Interviewer: What chemical problem does this site on the ImmA/IrrE family metallo-endopeptidase from Megasphaera pose?

Designer: Its helices and loops mix oily side chains with charged and polar ones. A binder has to cover the former without stranding the latter away from water or a partner. All structures and binding effects here are predictions from modelled interfaces, not measurements.

Interviewer: The target sequence is: MNIQMRKNIDRLANTIQDIYHINVPIQDMNEVVQTLGGKINFDSNVIDGKIQKSGNGFNIFLGSQDFNSSRNRFTIAHELGHLFLHMGYKIDLQRWESVNESVYNRLGFSAEESQANEFAAAFLMPAEQFLKQAEITSTDSVLDIPALAEYFHVSQLAAINRAKYLRLISW

The starting design, a 69-residue minibinder, is: MEFKEDKKEGKKQGIQSKLAMAILLNFVKDAIAVYKESGQEIDELLDFLSELFTGFSKDELLEIVEEFE

Computed backbone of the complex, before any changes:
């Protein structure tokens, strides 16, 4: 995925947060999903996250009830990426109307999965707040990855990948 | 934000159309500020918008972009 596409996906995630007044770091993903017009459901048969159109809203299904674990927060944000980018929720009325109410996660093309991952990263770790927090927690220009991951409630790997994308660290 | 319609015939789809327009306008407002500062080409922005907001033509998207000049 090229850099301009990543920047535009990041901007879309921020625009959605601004319109819905979603504060970062997100404290409760269930509240965020409800604010966006959706619902999170536990389903022990679900191995990976799923998202499904439900009337004018949507359902996200998880195989675990701990919706605010770092893993599940990223999974939920990933499904929100599909919702806005690929299903047209609140963005493209015609596309949204054509969405089958069957589960969407079965349409995971590799390009779409990469876009949903970028959306998830930007939604949980917006660039402005990530850069600001990185500056606050740095010592002699050395990033504190554990502190960043803890602040945004994400995995250290997700924080590392975000820092690399934002050019705060190199190889 | 611009309220140009009183499309009372627009039923329940009118509400979703208003929200899609609000997302689009707010996205463009933020994007144009960055594009002007960096000197980036707006054609890349228009291509992205055309793929994401397929309910709008490129001409309609260009009109919206031009509102934020």
């Amino acid at each position: 995925m090229n850099i301009q596409m990543r920047k535009n996906i990041d901007r879309l995630a921020n625009t959605i947060q601004d319109i819905y007044h979603i504060n970062v770091p997100i404290q409760d993903m269930n509240e965020v999903v409800q604010t966006l017009g959706g619902k999170i459901n536990f389903d022990s048969n679900v191995i990976d996250g799923k998202i499904q159109k439900s009337g004018n809203g949507f359902n996200i299904f998880l195989g675990s009830q701990d919706f605010n674990s770092s893993r599940n927060r990223f999974t939920i944000a990933h499904e929100l990426g599909h919702l806005f980018l690929h299903m047209g929720y609140k963005i493209d009325l015609q596309r949204w109307e054509s969405v089958n109410e069957s589960v969407y996660n079965r349409l995971g093309f590799s390009a779409e999965e990469s876009q949903a991952n970028e959306f998830a990263a930007a939604f949980l770790m917006p660039a402005e707040q990530f850069l600001k927090q990185a500056e606050i927690t740095s010592t002699d220009s050395v990033l504190d990855i554990p502190a960043l991951a803890e602040y945004f409630h994400v995995s250290q790997l997700a924080a590392i990948n975000r820092a690399k994308y934002l050019r705060l660290i190199s190889w | 934000m611009e309220f140009k319609e009183d499309k009372k015939e627009g039923k329940k789809q009118g509400i979703q159309s208003k929200l899609a327009m609000a997302i689009l306008l707010n996205f463009v407002k933020d994007a144009i500020a960055v594009y002007k500062e960096s000197g980036q080409e707006i054609d890349e922005l228009l291509d992205f918008l055309s793929e994401l907001f397929t309910g709008f033509s490129k001409d309609e998207l260009l009109e919206i972009v031009e509102e934020f000049e």

Each mutant is built on and compared with the best design so far, the reference. What does tyrosine in place of Phe48 do, in the binder's second helix?

Designer: It is predicted to be strongly deleterious. Phe48 rests against the target's Met5 and Asn8, and with tyrosine no reliable binding arrangement emerges. Perhaps the added hydroxyl finds neither room nor a partner.

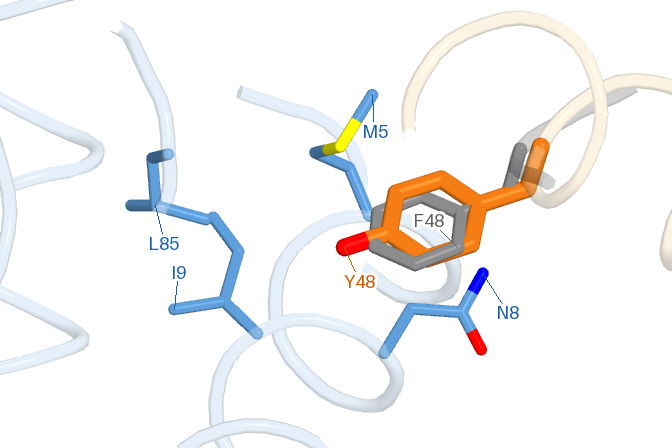
Tyrosine in place of Phe48 near target Met5 and Asn8, with the old side chain gray, the new orange and target residues blue. Each close-up shows one of several predicted models, with close polar atoms joined by dashes; only those that persist from model to model count as bonds in the text.

Interviewer: And isoleucine in place of Glu44, in the same helix?

Designer: That ranks worse. Glutamate only grazes the target's Gln4, whereas isoleucine packs against it. The extra contact doesn't explain the loss, and Glu44 stays.

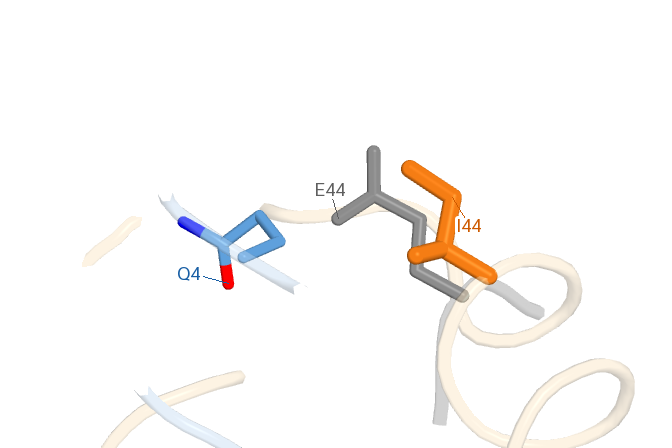
Isoleucine in place of Glu44, beside target Gln4.

Interviewer: What about histidine in place of Phe27, in the first helix, with glycine in place of Thr54, in a loop?

Designer: The pair scores below the reference. Histidine keeps phenylalanine's packing on target Asn8, Arg11 and Leu12 and adds a hydrogen bond to Asn8's backbone. Glycine keeps the backbone bond to target Asp92 but loses threonine's side-chain bond. Other contacts shift too, so neither change can be singled out.

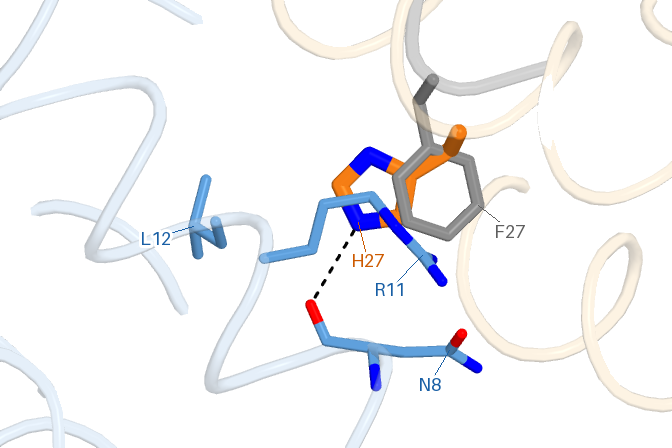
Histidine in place of Phe27 near target Asn8, Arg11 and Leu12, with the old binder laid onto the new pose.

Interviewer: How does asparagine in place of Leu52, ending the second helix, fare with valine in place of the loop's Phe53?

Designer: It ranks far worse. Leu52 normally nestles against target Leu12, Leu85 and Ile91, and Phe53 also meets Ile91. The mutant cannot be placed with confidence, possibly because so much hydrophobic cover goes at once.

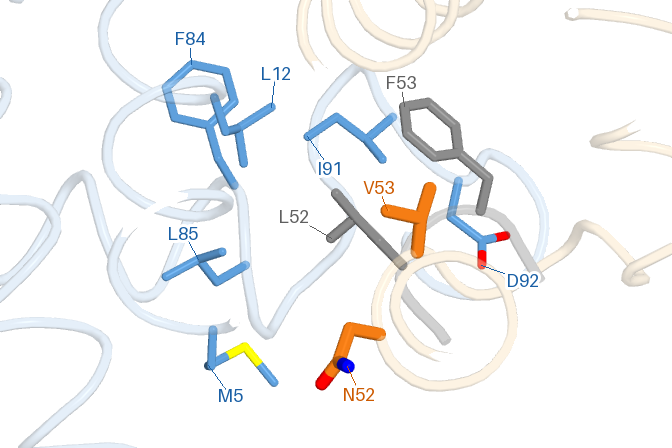
Asparagine in place of Leu52 and valine in place of Phe53, laid onto the earlier pose near target Leu12, Leu85 and Ile91.

Interviewer: And threonine in place of Phe27?

Designer: It is computed to be highly unfavorable, with no dependable model of the complex. A short, branched side chain probably cannot span target Asn8, Arg11 and Leu12 as a ring does.

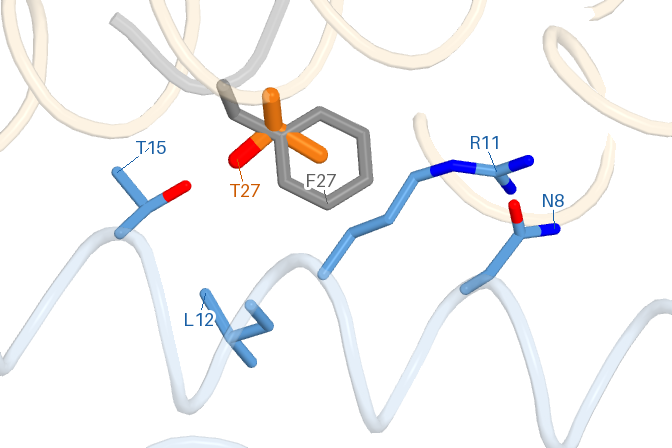
Threonine in place of Phe27, near target Asn8, Arg11 and Leu12.

Interviewer: What comes of glutamate in place of Ser17, in the first helix, plus serine in place of Thr54?

Designer: This mutant scores above the reference and replaces it. Ser17 brushes target Leu93, while glutamate has no lasting contact. Serine keeps both threonine's bonds to target Asp92 and adds one to Arg95. The binder's Tyr35 also gains hydrogen bonds to target Gln4 and Asn8. These bonds may help, but the credit belongs to the pair.

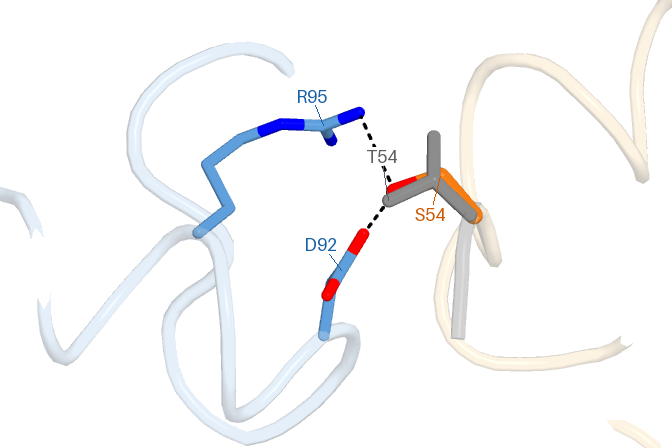
Serine in place of Thr54, with target Asp92 and Arg95.

Interviewer: Suppose arginine goes in place of the binder's Lys7, in the first helix, and serine in place of the loop's Gly55?

Designer: That is predicted to be neutral, so neither is kept. Position 7 stays clear of the target either way. Glycine hardly reaches target Asp92, while serine bonds to it through backbone and side chain. Extra hydrogen bonds may merely replace bonds to water.

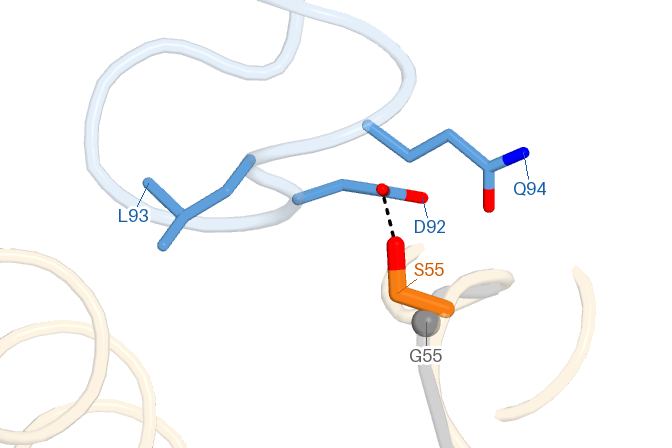
Serine in place of Gly55, near target Asp92.

Interviewer: What about valine in place of Leu52?

Designer: It ranks about level, and leucine stays. The shorter valine only skims target Leu12, Leu85 and Ile91, and the backbone bond to Arg95 goes. However, the binder's Phe48 now reaches target Ile9, and Phe53 reaches Leu12, so these rings may compensate.

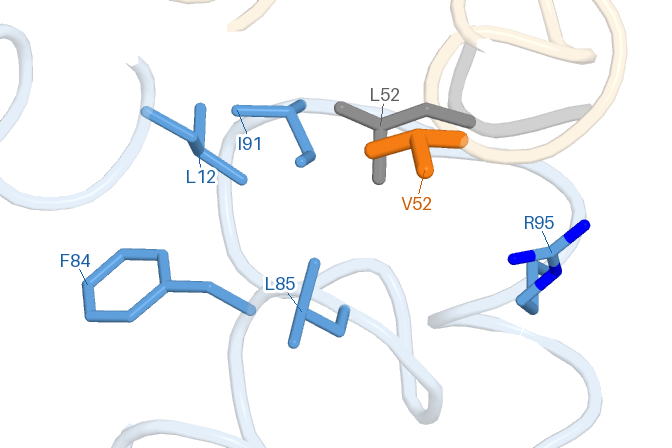
Valine in place of Leu52, near target Leu12, Leu85 and Ile91.

Interviewer: And aspartate in place of Val34, in the first helix?

Designer: The change is computed to be favorable and joins the reference. Valine makes only glancing contact with target Arg11, whereas aspartate forms a salt bridge. Pairing that positive charge is the likely benefit.

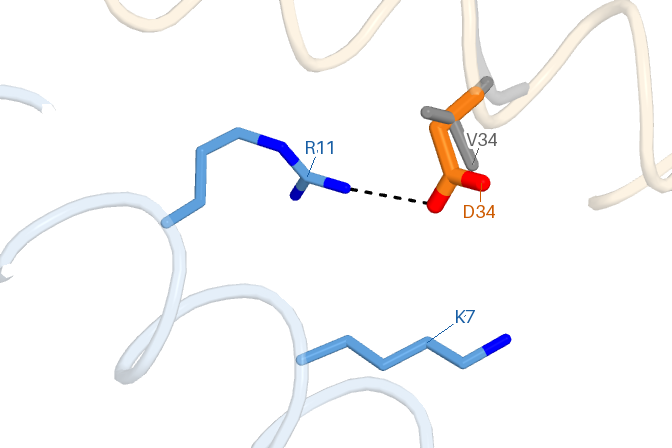
Aspartate in place of Val34, with target Lys7 and Arg11.

Interviewer: Further along that helix, what does glutamine in place of Ser38 do?

Designer: It scores about the same and is not retained. Serine has no stable contact, while the longer glutamine hydrogen-bonds to the target's Lys7. A bond between two flexible side chains may be worth little.

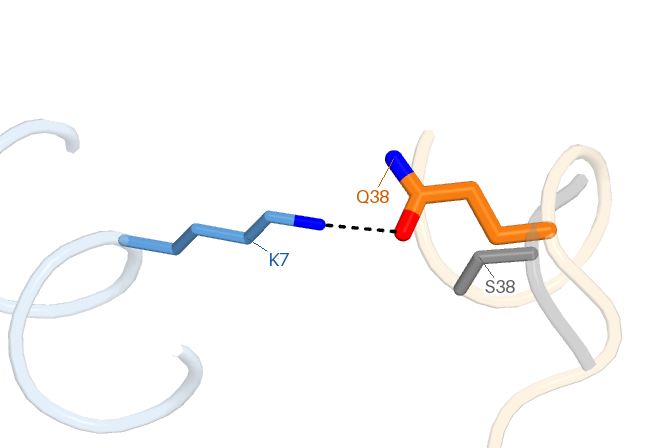
Glutamine in place of Ser38, beside target Lys7.

Interviewer: How about proline in place of both Ala33, in the first helix, and Glu41, in the following loop?

Designer: Together they are predicted to be beneficial, giving a new reference. Neither position holds a contact with the target before or after, so contacts offer no explanation. Proline restricts the backbone and might alter the binder's shape, but that is conjecture.

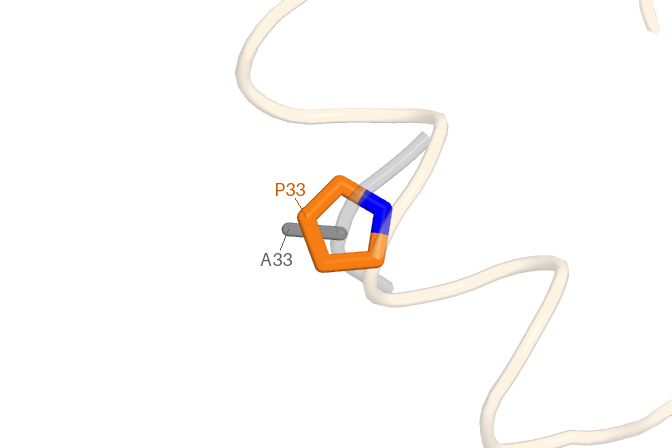
Proline in place of Ala33, with no target residue close enough to draw.

Interviewer: And glutamate in place of Ala31, also in the first helix?

Designer: It scores far below the reference. Alanine sits against target Arg11, while glutamate forms a salt bridge with it and a hydrogen bond to Gln4. The binder's Ile23 also loses target Ile16. Perhaps the larger, charged group crowds a close-fitting spot, outweighing its new bonds.

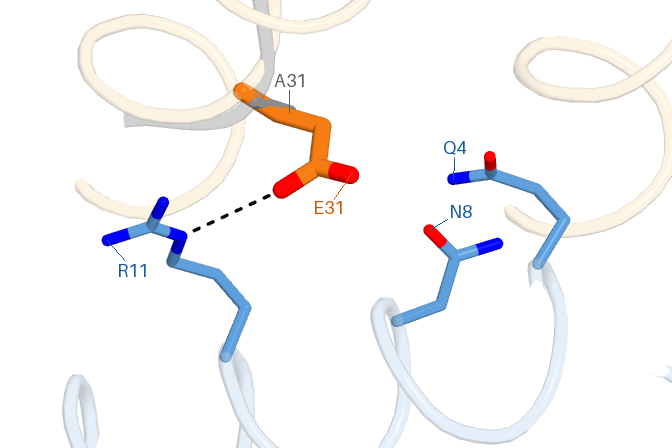
Glutamate in place of Ala31, with target Gln4 and Arg11.

Interviewer: What happens with lysine in place of Leu52 and asparagine in place of Phe53?

Designer: The combination is predicted to be severely deleterious, and no trustworthy pose results. Both original residues cover target Ile91, and Leu52 also covers Leu12 and Leu85. Charged and polar replacements presumably suit that oily patch poorly.

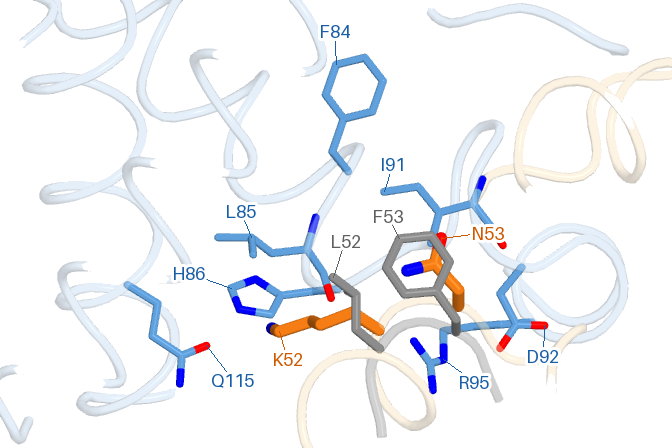
Lysine in place of Leu52 and asparagine in place of Phe53, laid onto the earlier pose near target Leu85 and Ile91.

Interviewer: Consider phenylalanine in place of Ile23, in the first helix, with leucine in place of Phe48.

Designer: That mutant ranks much worse. Phenylalanine keeps isoleucine's contacts with target Ile16, Ile19, Lys90 and Ile91 and adds Tyr20. Leucine still meets target Met5 and Asn8, but the binder's Leu52 loses target Leu85. Shape may matter beyond oiliness, though either change could be responsible.

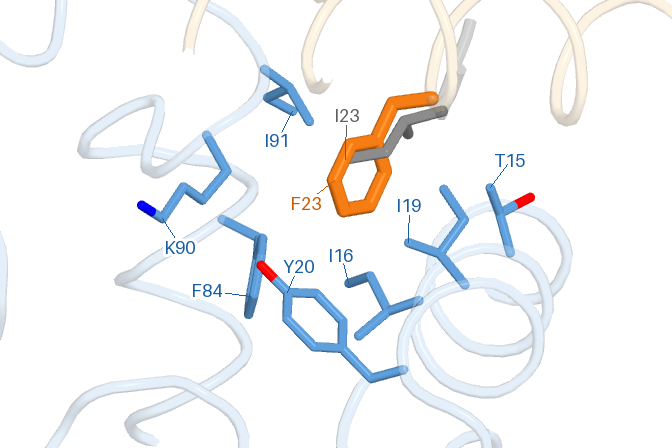
Phenylalanine in place of Ile23, among target Ile16, Ile19, Tyr20 and Ile91.

Interviewer: And lysine in place of Leu19, in the first helix, with glutamate in place of Leu52?

Designer: These are computed to be unfavorable. Position 19 moves from target Lys90 to Tyr20. Glutamate trades leucine's hydrophobic packing for a salt bridge to target Arg95, which the binder's Glu51 also bridges. The charge pairs may not repay the lost packing, although the lysine could contribute.

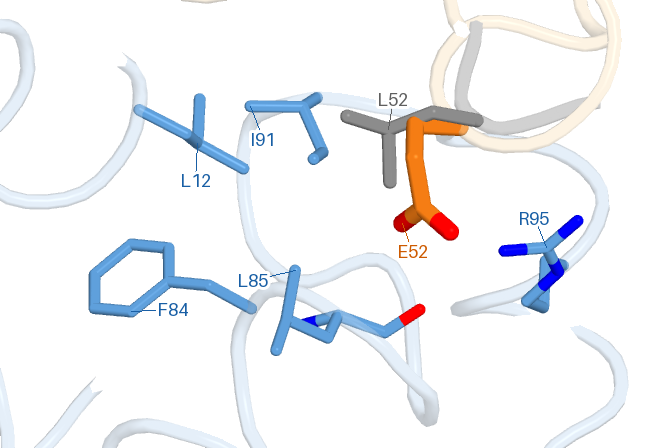
Glutamate in place of Leu52, near target Leu85, Ile91 and Arg95.

Interviewer: What of leucine in place of Ser54?

Designer: It scores below the reference. Leucine keeps the backbone bond to target Asp92 and leans on Arg95, but cannot make serine's side-chain bond. Glycine lacks that bond too, which suggests that a hydroxyl is useful here.

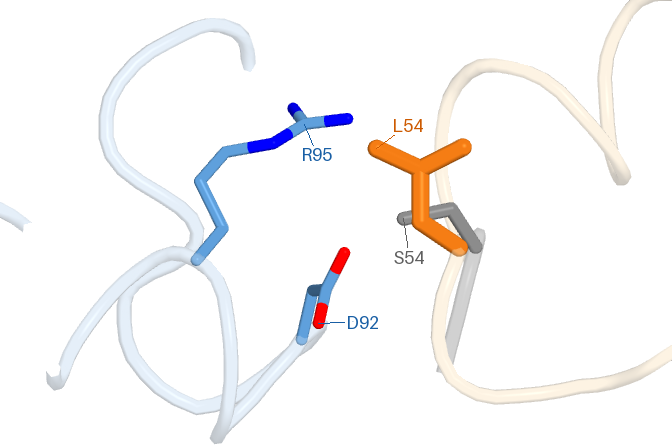
Leucine in place of Ser54, with target Asp92 and Arg95.

Interviewer: How do glycine in place of Leu19 and methionine in place of its neighbor Ala20 fare?

Designer: The predicted effect is neutral, so the reference stands. Glycine gives up most of leucine's contact with target Lys90, while methionine reaches Lys90 and keeps alanine's contact with Ile91. One may be covering for the other.

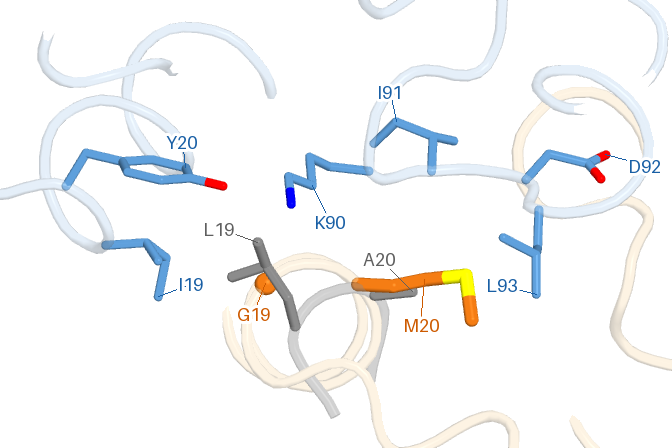
Glycine in place of Leu19 and methionine in place of Ala20, near target Lys90 and Ile91.

Interviewer: And serine in place of Asp34, with glutamine in place of Leu52?

Designer: The pair ranks about even and is not adopted. A hydrogen bond replaces the salt bridge to target Arg11, and glutamine retains only Leu85 of leucine's three partners. The contacts don't explain why this costs so little, but position 52 appears to tolerate some uncharged substitutes.

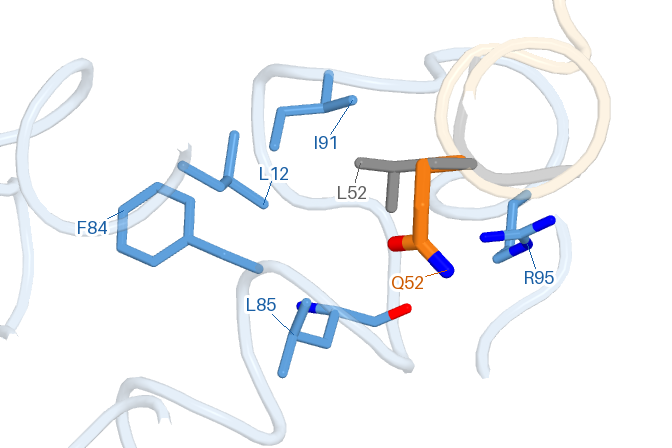
Glutamine in place of Leu52, near target Leu12, Leu85 and Ile91.

Interviewer: Which design comes out best overall?

Designer: The one carrying Glu17, Pro33, Asp34, Pro41 and Ser54. It ranks far better than the start, with a confidently predicted interface.

Its sequence is: MEFKEDKKEGKKQGIQEKLAMAILLNFVKDAIPDYKESGQPIDELLDFLSELFSGFSKDELLEIVEEFE

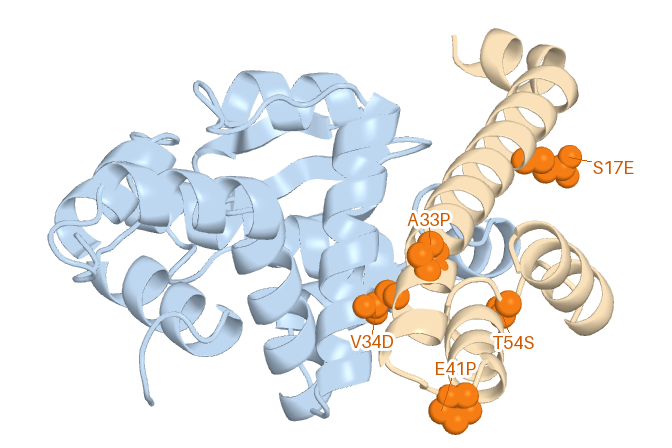
The final complex, with the target pale blue, the binder pale orange and side chains that differ from the start as orange spheres.

Interviewer: What does this target want from a binder?

Designer: The predictions favor a well-fitted hydrophobic core. That means binder Phe27 across target Asn8, Arg11 and Leu12, and Phe48 against Met5 and Asn8. Binder Ile23, Leu52 and Phe53 converge on target Ile91. Position 52 accepts valine, while both mutants that also replace Phe53 fare very poorly.

Around that core, they favor a small residue at binder position 31, aspartate at 34 for target Arg11, and a hydroxyl at 54 for target Asp92. The binder's Tyr35 supplies bonds to target Gln4 and Asn8, and the two prolines are supported only as a pair.

They argue against shrinking the ring at 27, adding a hydroxyl at 48, crowding 31 and probably placing a charge at 52. New hydrogen bonds or salt bridges look useful only where they leave the packing intact, and even then may bring no predicted gain.